The target was a bacterial four-helix bundle protein.

Target sequence: MKLNSYKELIVWQKSIELVNEIYGLSSQMQRAAVIIPSNIAEGYRRNHRAEFIQFLAIAISSAAELETQLIICKQQYTDIDYSKAEALLDEIQRMLYVMISKLKDK

Starting nanobody, numbered sequentially along its chain: QVQLQESGGGLVQAGGSLRLSCAASGSIFTIYDYGWYRQAPGKQRELLASILSAGMIFYADSVKDRFTISRDNAKNTVYLQINSLKPEDTAVYYCNSEYYGRYSPPLEYWGQGTQVTVSS

Backbone model:
Amino acid sequence: MKLNSYKELIVWQKSIELVNEIYGLSSQMQRAAVIIPSNIAEGYRRNHRAEFIQFLAIAISSAAELETQLIICKQQYTDIDYSKAEALLDEIQRMLYVMISKLKDK
Amino acid sequence: QVQLQESGGGLVQAGGSLRLSCAASGSIFTIYDYGWYRQAPGKQRELLASILSAGMIFYADSVKDRFTISRDNAKNTVYLQINSLKPEDTAVYYCNSEYYGRYSPPLEYWGQGTQVTVSS
């Protein structure tokens, strides 16, 4: 089944939600968060499997960067609840891993 | 523990269509990836289509223009529409679900299968 747009991908929708959860934090974290849905969308729009994998790899790398930044923030700002952002980020990383694996399998 | 129950198989004439259903229970439906497989007598089990929790859909080349996978989250059910059936499509069709956690072994569940028989 062909999707009408990358906006129909659940992983893209959840990565937009993550950006909203990160909004208002450091500019470094905002930049890392925005890279995730941006690269999912760009890779999907290329409509070419090898290029899509490359863009998804960038997205998952940025997710790991943001995860590291969240760990650091939790140590410094113990009064802020990051649990929703953490749950979204975990789910997004799991989804991206499976997508890359399936795309590589043909 | 996920339980999967296939239905919708049967005997059909060549050129006909069937819609197979896979009802899932026992866990959160939306976090799992689902697939349809088939196994003809004397042959290896073959992946036909996958629908990921991420929203991506994959088809085997042998069926990509004839089969359509979909899911209904409200009914916890995955479907396989199988069109333009040929005698070569005769097999037991299996539903599979998988969950790939980041820190645990993958979880994998299978249904008992539903027979599809295509007569000429």

All structures were computed, as was every judgment that a swap raised, lowered or preserved binding; nothing was measured.

## Mutant 1

We begin with three swaps in the binder: Ala54Met and Gly55Leu in CDR2, and Arg102Tyr in CDR3. Ala54 had hydrogen-bonded, backbone to backbone, with the target's Ile10 and Val11 while nestling against Val11, Met95 and Met99. Gly55 had grazed target Leu3, Leu9 and Ile10, and Arg102 had formed salt bridges with target Glu67 and Asp90.

The swaps made predicted binding far weaker, and no reliable complex emerged. Crowding beside the paired backbones was plausible, but no single swap could be blamed.

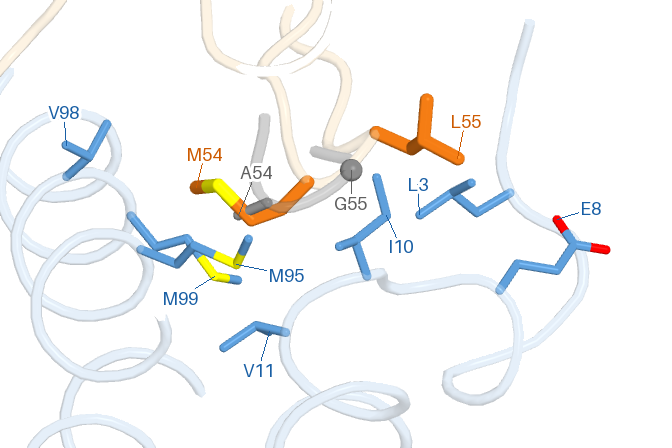
Ala54Met and Gly55Leu near target Ile10, Val11 and Met99, with old side chains gray, new ones orange and target residues blue. Each close-up shows one of several predicted models, with close polar atoms joined by dashes; only those that persist from model to model count as bonds in the text.

## Mutant 2

Next came Asp33Tyr in CDR1, with Ala54Arg and Gly55Ser. Asp33 had only brushed target Val98, while Ala54 and Gly55 lay along the target's Ile10.

Carrying these, the nanobody was predicted to bind far more weakly than the current lead, still the starting design. Its placement was uncertain. A long, charged arginine may have suited the greasy surroundings of position 54 poorly.

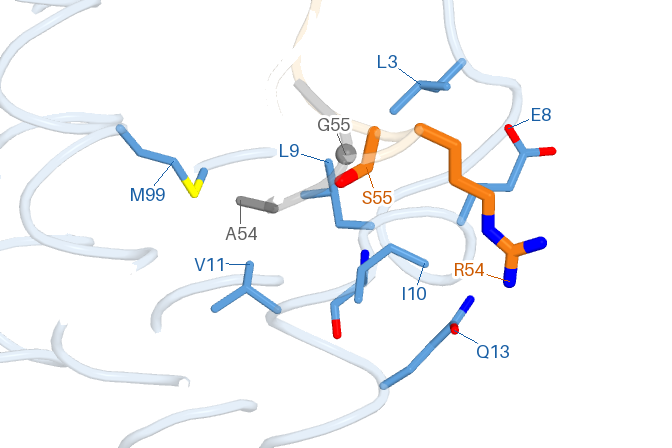
Ala54Arg and Gly55Ser laid onto the earlier pose, near target Ile10, Val11 and Met99.

## Mutant 3

Tyr100Trp and Arg102Gln both fell in CDR3. Tyr100 had rested on target Val98, and Arg102, besides its salt bridges, had hydrogen-bonded to target Gln93.

The prediction placed this pair far below the current lead, without a trustworthy pose. Either the larger ring or the missing charge could have been responsible.

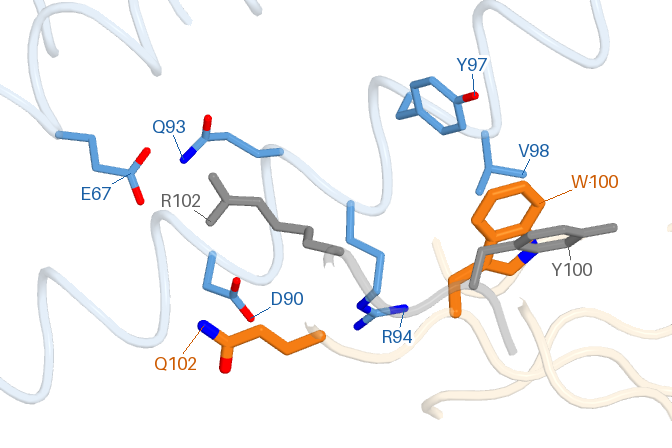
Arg102Gln and Tyr100Trp laid onto the earlier pose, near target Glu67, Asp90 and Val98.

## Mutant 4

Met56Trp came alone. This CDR2 methionine had lain against the target's Leu9, Phe52 and Met99.

Predicted affinity worsened sharply, and the binder found no convincing position. Tryptophan kept the hydrophobic character, so its rigid bulk was the likely trouble.

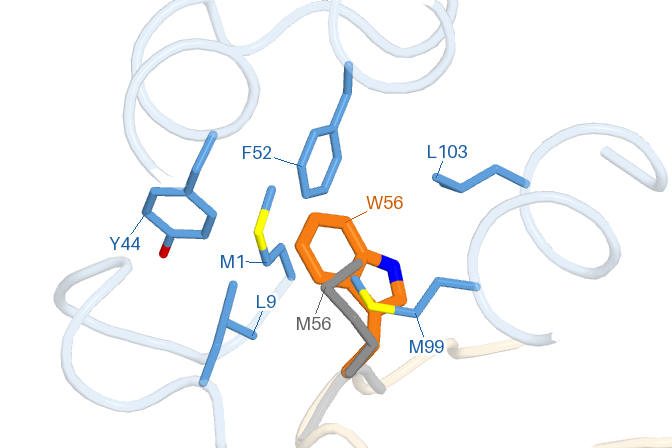
Met56Trp near target Leu9, Phe52 and Met99.

## Mutant 5

Met56Leu changed the same residue, joined by Ile57Leu and Tyr103Arg. The binder's Ile57 had skimmed target Met1, and its Tyr103 had skimmed target Glu67.

The computed verdict was improved binding, and this mutant became the current lead. Leu56 kept methionine's partners and added target Leu103, Leu57 leaned on target Lys2, and Arg103 found no lasting partner. Leucine may have filled the hydrophobic patch more neatly, although the credit belonged to the trio.

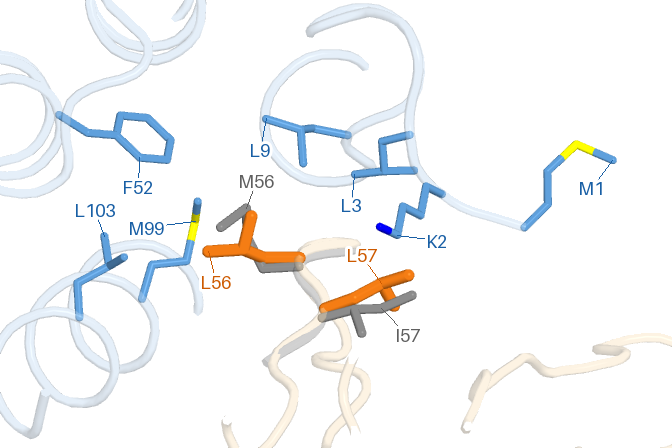
Met56Leu and Ile57Leu near target Lys2, Leu9, Phe52 and Leu103.

## Mutant 6

Ser104Thr and Pro106Lys replaced CDR3 residues that had no steady hold on the target.

According to the model, they increased binding, and both were carried forward. Neither new residue engaged the target, yet the interface shifted. Binder Asp33 gained a salt bridge with target Arg94, while Tyr100 made a backbone hydrogen bond to Arg94 and settled against target Tyr97. Binder Arg102 gave up its salt bridges and its bond to Gln93. Removing the proline perhaps let the loop resettle.

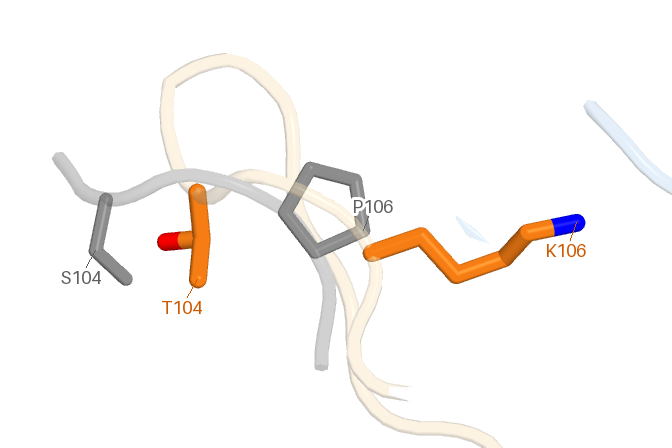
Ser104Thr and Pro106Lys, with no target residue close enough to be drawn.

## Mutant 7

Now consider Asp33Leu with Gly101Asn. Asp33 had been paired with target Arg94, and Gly101 had lightly touched Arg94 and Tyr97.

These made predicted binding far weaker and left the pose unresolved. Leucine could not supply the salt bridge, a likely cost, though replacing the flexible glycine may also have mattered.

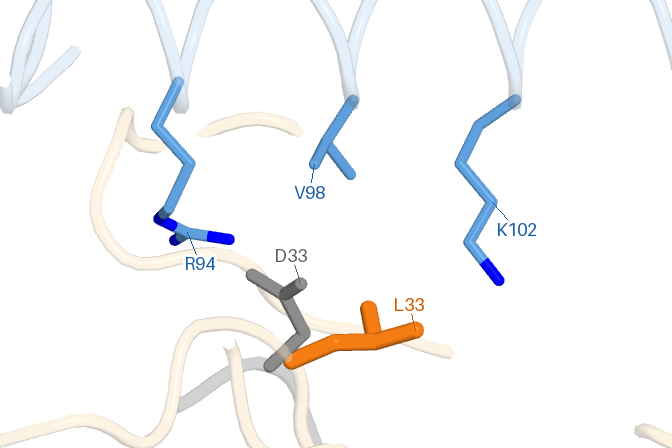
Asp33Leu laid onto the earlier pose, near target Arg94, Val98 and Lys102.

## Mutant 8

Leu52Phe and Ala54Ser returned us to CDR2. Leu52 had sat against the target's Val98, Met99 and Lys102, close to Ala54 on Val11, Met95 and Met99.

With both, the binder was expected to be far weaker than the current lead, and no dependable complex appeared. A ring may have crowded the helix, or a hydroxyl may have been unwelcome among nonpolar neighbors.

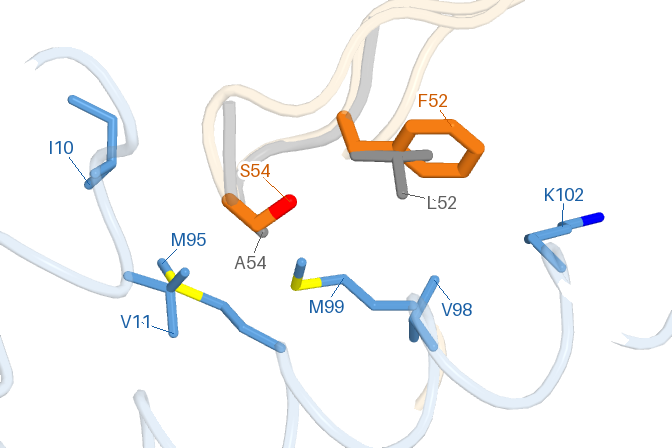
Ala54Ser and Leu52Phe near target Val11, Met95, Val98 and Met99.

## Mutant 9

This mutant combined Ser53Gln, Leu56Phe and Gly101Lys. Ser53 had hydrogen-bonded to target Arg94, Leu56 had occupied the patch around target Phe52, and Gly101 had lain at the edge of Arg94 and Tyr97.

Modelling put it below the current lead. Gln53 kept the Arg94 bond and reached target Glu91 and Met95, Phe56 kept most of leucine's partners, and Lys101 held nothing steadily. Binder Arg102 regained its salt bridges, but Ile31 and Asp33 lost their links to Arg94, and Phe58 left target Lys102. Those losses apparently outweighed the gains.

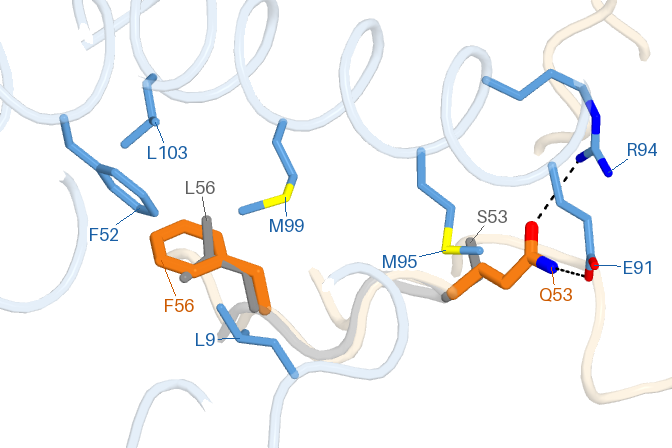
Leu56Phe and Ser53Gln near target Phe52, Glu91, Arg94 and Met99.

## Mutant 10

Phe58Leu trimmed a CDR2 ring that had rested on the target's Lys102 and Leu103.

Predicted affinity improved, and the swap joined the current lead. Leu58 touched only Lys102, while binder Tyr100 gained a hydrogen bond to target Ser101. The smaller side chain may have let the binder seat better against the helix.

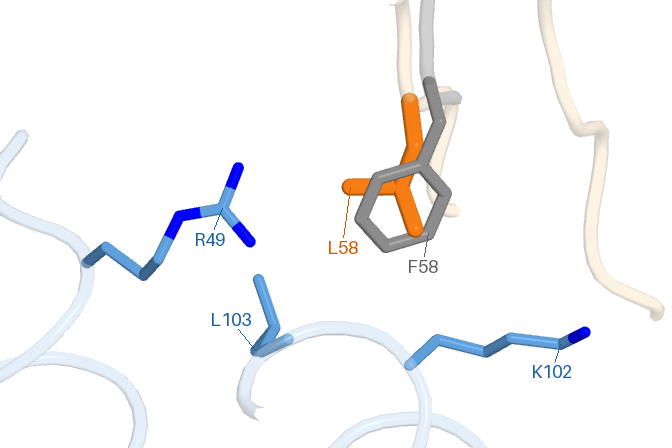
Phe58Leu near target Arg49, Lys102 and Leu103.

## Mutant 11

Ala54Trp put the largest side chain where alanine had met target Val11, Met95 and Met99.

The model's verdict was greatly reduced binding, with no credible pose. There was probably too little room for the rings while the backbone stayed paired with Ile10 and Val11.

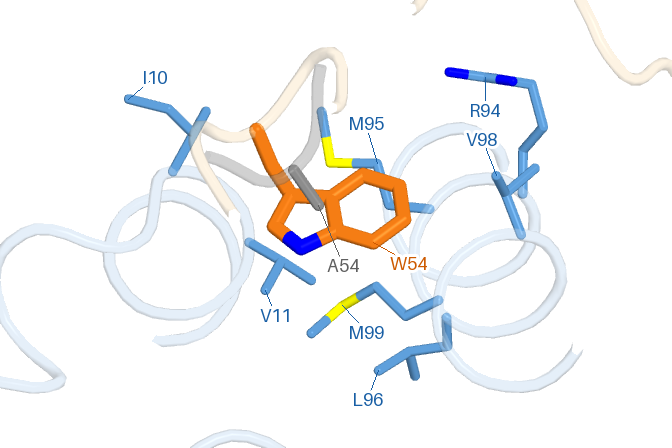
Ala54Trp laid onto the earlier pose, near target Ile10, Val11, Met95 and Met99.

## Mutant 12

Leu57Phe changed a residue that by now rested on target Leu3.

In the model, binding was essentially unaffected, so the current lead kept leucine. Phe57 also touched Leu3, and binder Arg103 gained a salt bridge with target Glu67 to no evident benefit. Position 57, facing the target's N-terminal loop, seemed to have room for either side chain.

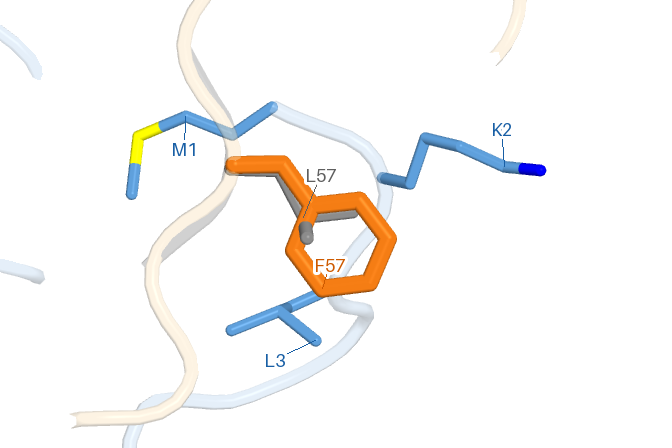
Leu57Phe near target Met1, Lys2 and Leu3.

## Mutant 13

Asp33Gln put a longer, neutral side chain in place of the aspartate paired with target Arg94.

It made predicted binding far weaker. Gln33 lay against target Val98 instead, and binder Ile31 and Ser53 also lost their hydrogen bonds to Arg94. This lone swap suggested that the aspartate's charge held a whole polar network in place.

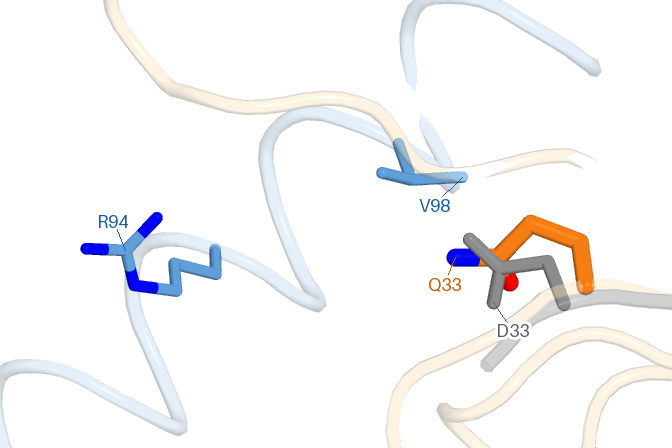
Asp33Gln near target Arg94 and Val98.

## Mutant 14

Leu52Phe appeared again, now with Ala54Pro. Leu52 had covered target Val98, Met99 and Lys102, and Ala54 had paired with the backbone of Ile10 and Val11.

So altered, the binder was predicted to be far weaker than the current lead and could not be placed with confidence. Proline has no backbone NH to donate, which could have broken the pairing, but the phenylalanine remained a suspect too.

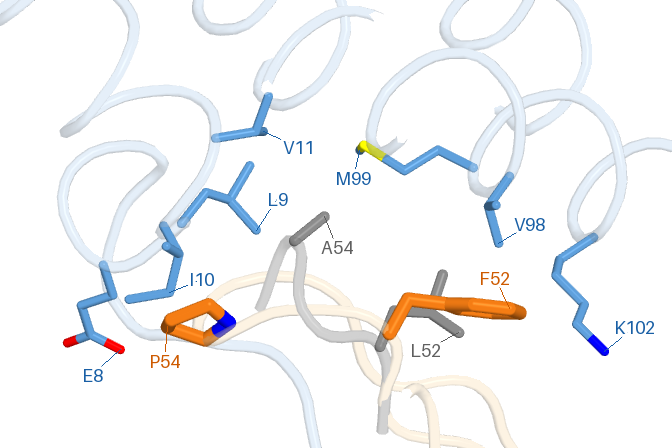
Ala54Pro and Leu52Phe laid onto the earlier pose, near target Ile10, Val11 and Val98.

## Mutant 15

Here Ala54Met came with Leu57Ile and Tyr100Gln. Ala54 had bonded to target Ile10 and Val11, and Leu57 had touched Leu3. Tyr100 had bonded to target Arg94 and Ser101 and lain across Tyr97, Val98 and Lys102.

The calculation ranked the trio below the current lead. Met54 kept its hydrophobic partners but lost the backbone bond to Val11, Ile57 moved to target Met1, and Gln100 lost Ser101 and Lys102. Binder Arg102 recovered its salt bridges, while Ile31 and Asp33 released Arg94 and Leu52 left Met99. Flexible methionine could apparently squeeze in, but the combination seemed to loosen the interface.

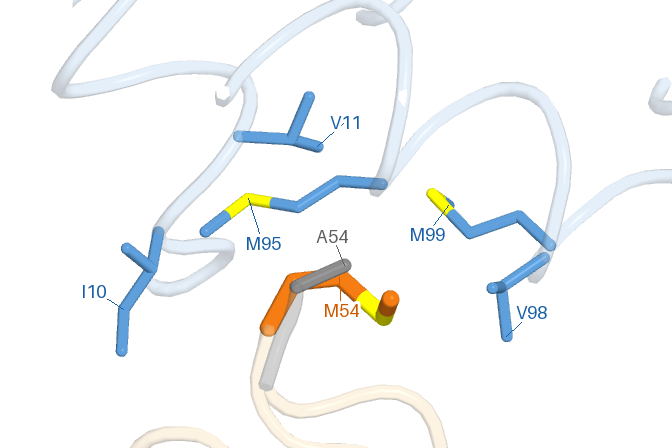
Ala54Met near target Ile10, Val11, Met95 and Met99.

## Mutant 16

Ala54Trp, Leu56Val and Leu57Phe all fell in CDR2. The old residues had respectively met the target's Val11 region, its Phe52 patch and Leu3.

Computed affinity dropped steeply, and no pose was dependable. Trp54 had done as much alone while Phe57 had been neutral, so tryptophan was a sufficient explanation and valine's effect stayed unknown.

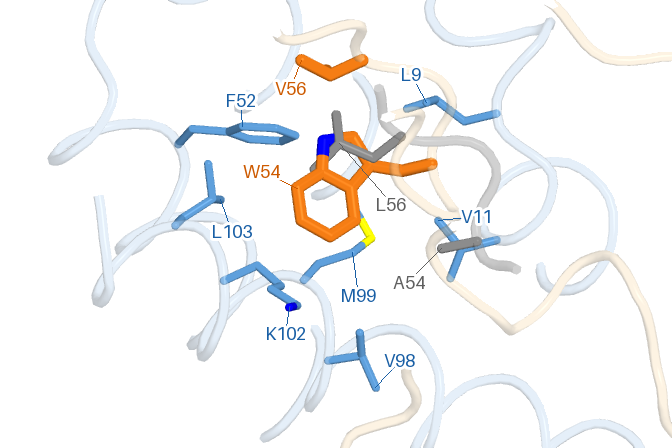
Ala54Trp and Leu56Val near target Val11, Phe52, Met99 and Leu103.

## What the target wanted

The best design was mutant 10, carrying Met56Leu, Ile57Leu, Phe58Leu, Tyr103Arg, Ser104Thr and Pro106Lys. Its modelled interface was confident, and its predicted binding was far better than the start's.

Final sequence: QVQLQESGGGLVQAGGSLRLSCAASGSIFTIYDYGWYRQAPGKQRELLASILSAGLLLYADSVKDRFTISRDNAKNTVYLQINSLKPEDTAVYYCNSEYYGRRTPKLEYWGQGTQVTVSS

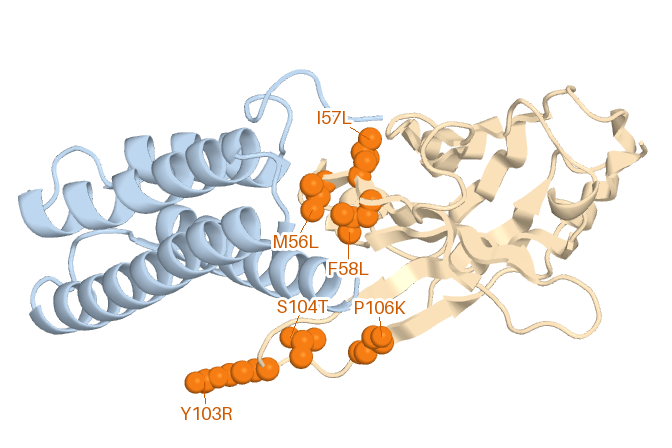
The final complex, with the target pale blue, the binder pale orange and side chains that differ from the start as orange spheres.

The predictions favored a compact, hydrophobic CDR2. Alanine at 54 paired with the backbone of target Ile10 and Val11, and leucines at 52, 56 and 58 covered the surface formed by Leu9, Phe52, Val98, Met99, Lys102 and Leu103. Position 57 accepted leucine or phenylalanine.

They also favored aspartate at 33, holding target Arg94 with help from Ser53 and the backbones of Ile31 and Tyr100. Tyrosine at 100 spanned the helix from Tyr97 to Lys102, and binder Glu98, never varied, paired with that lysine. Thr104 and Lys106 seemed to help indirectly, as a pair, whereas salt bridges to target Glu67 and Asp90 appeared dispensable.

The clearest things to avoid, by these predictions, were tryptophan at 54 or 56 and loss of the charge at 33. Every mutant that replaced Ala54, Leu52 or either glycine at 55 and 101 also fared worse, though mostly in combinations that left the blame shared.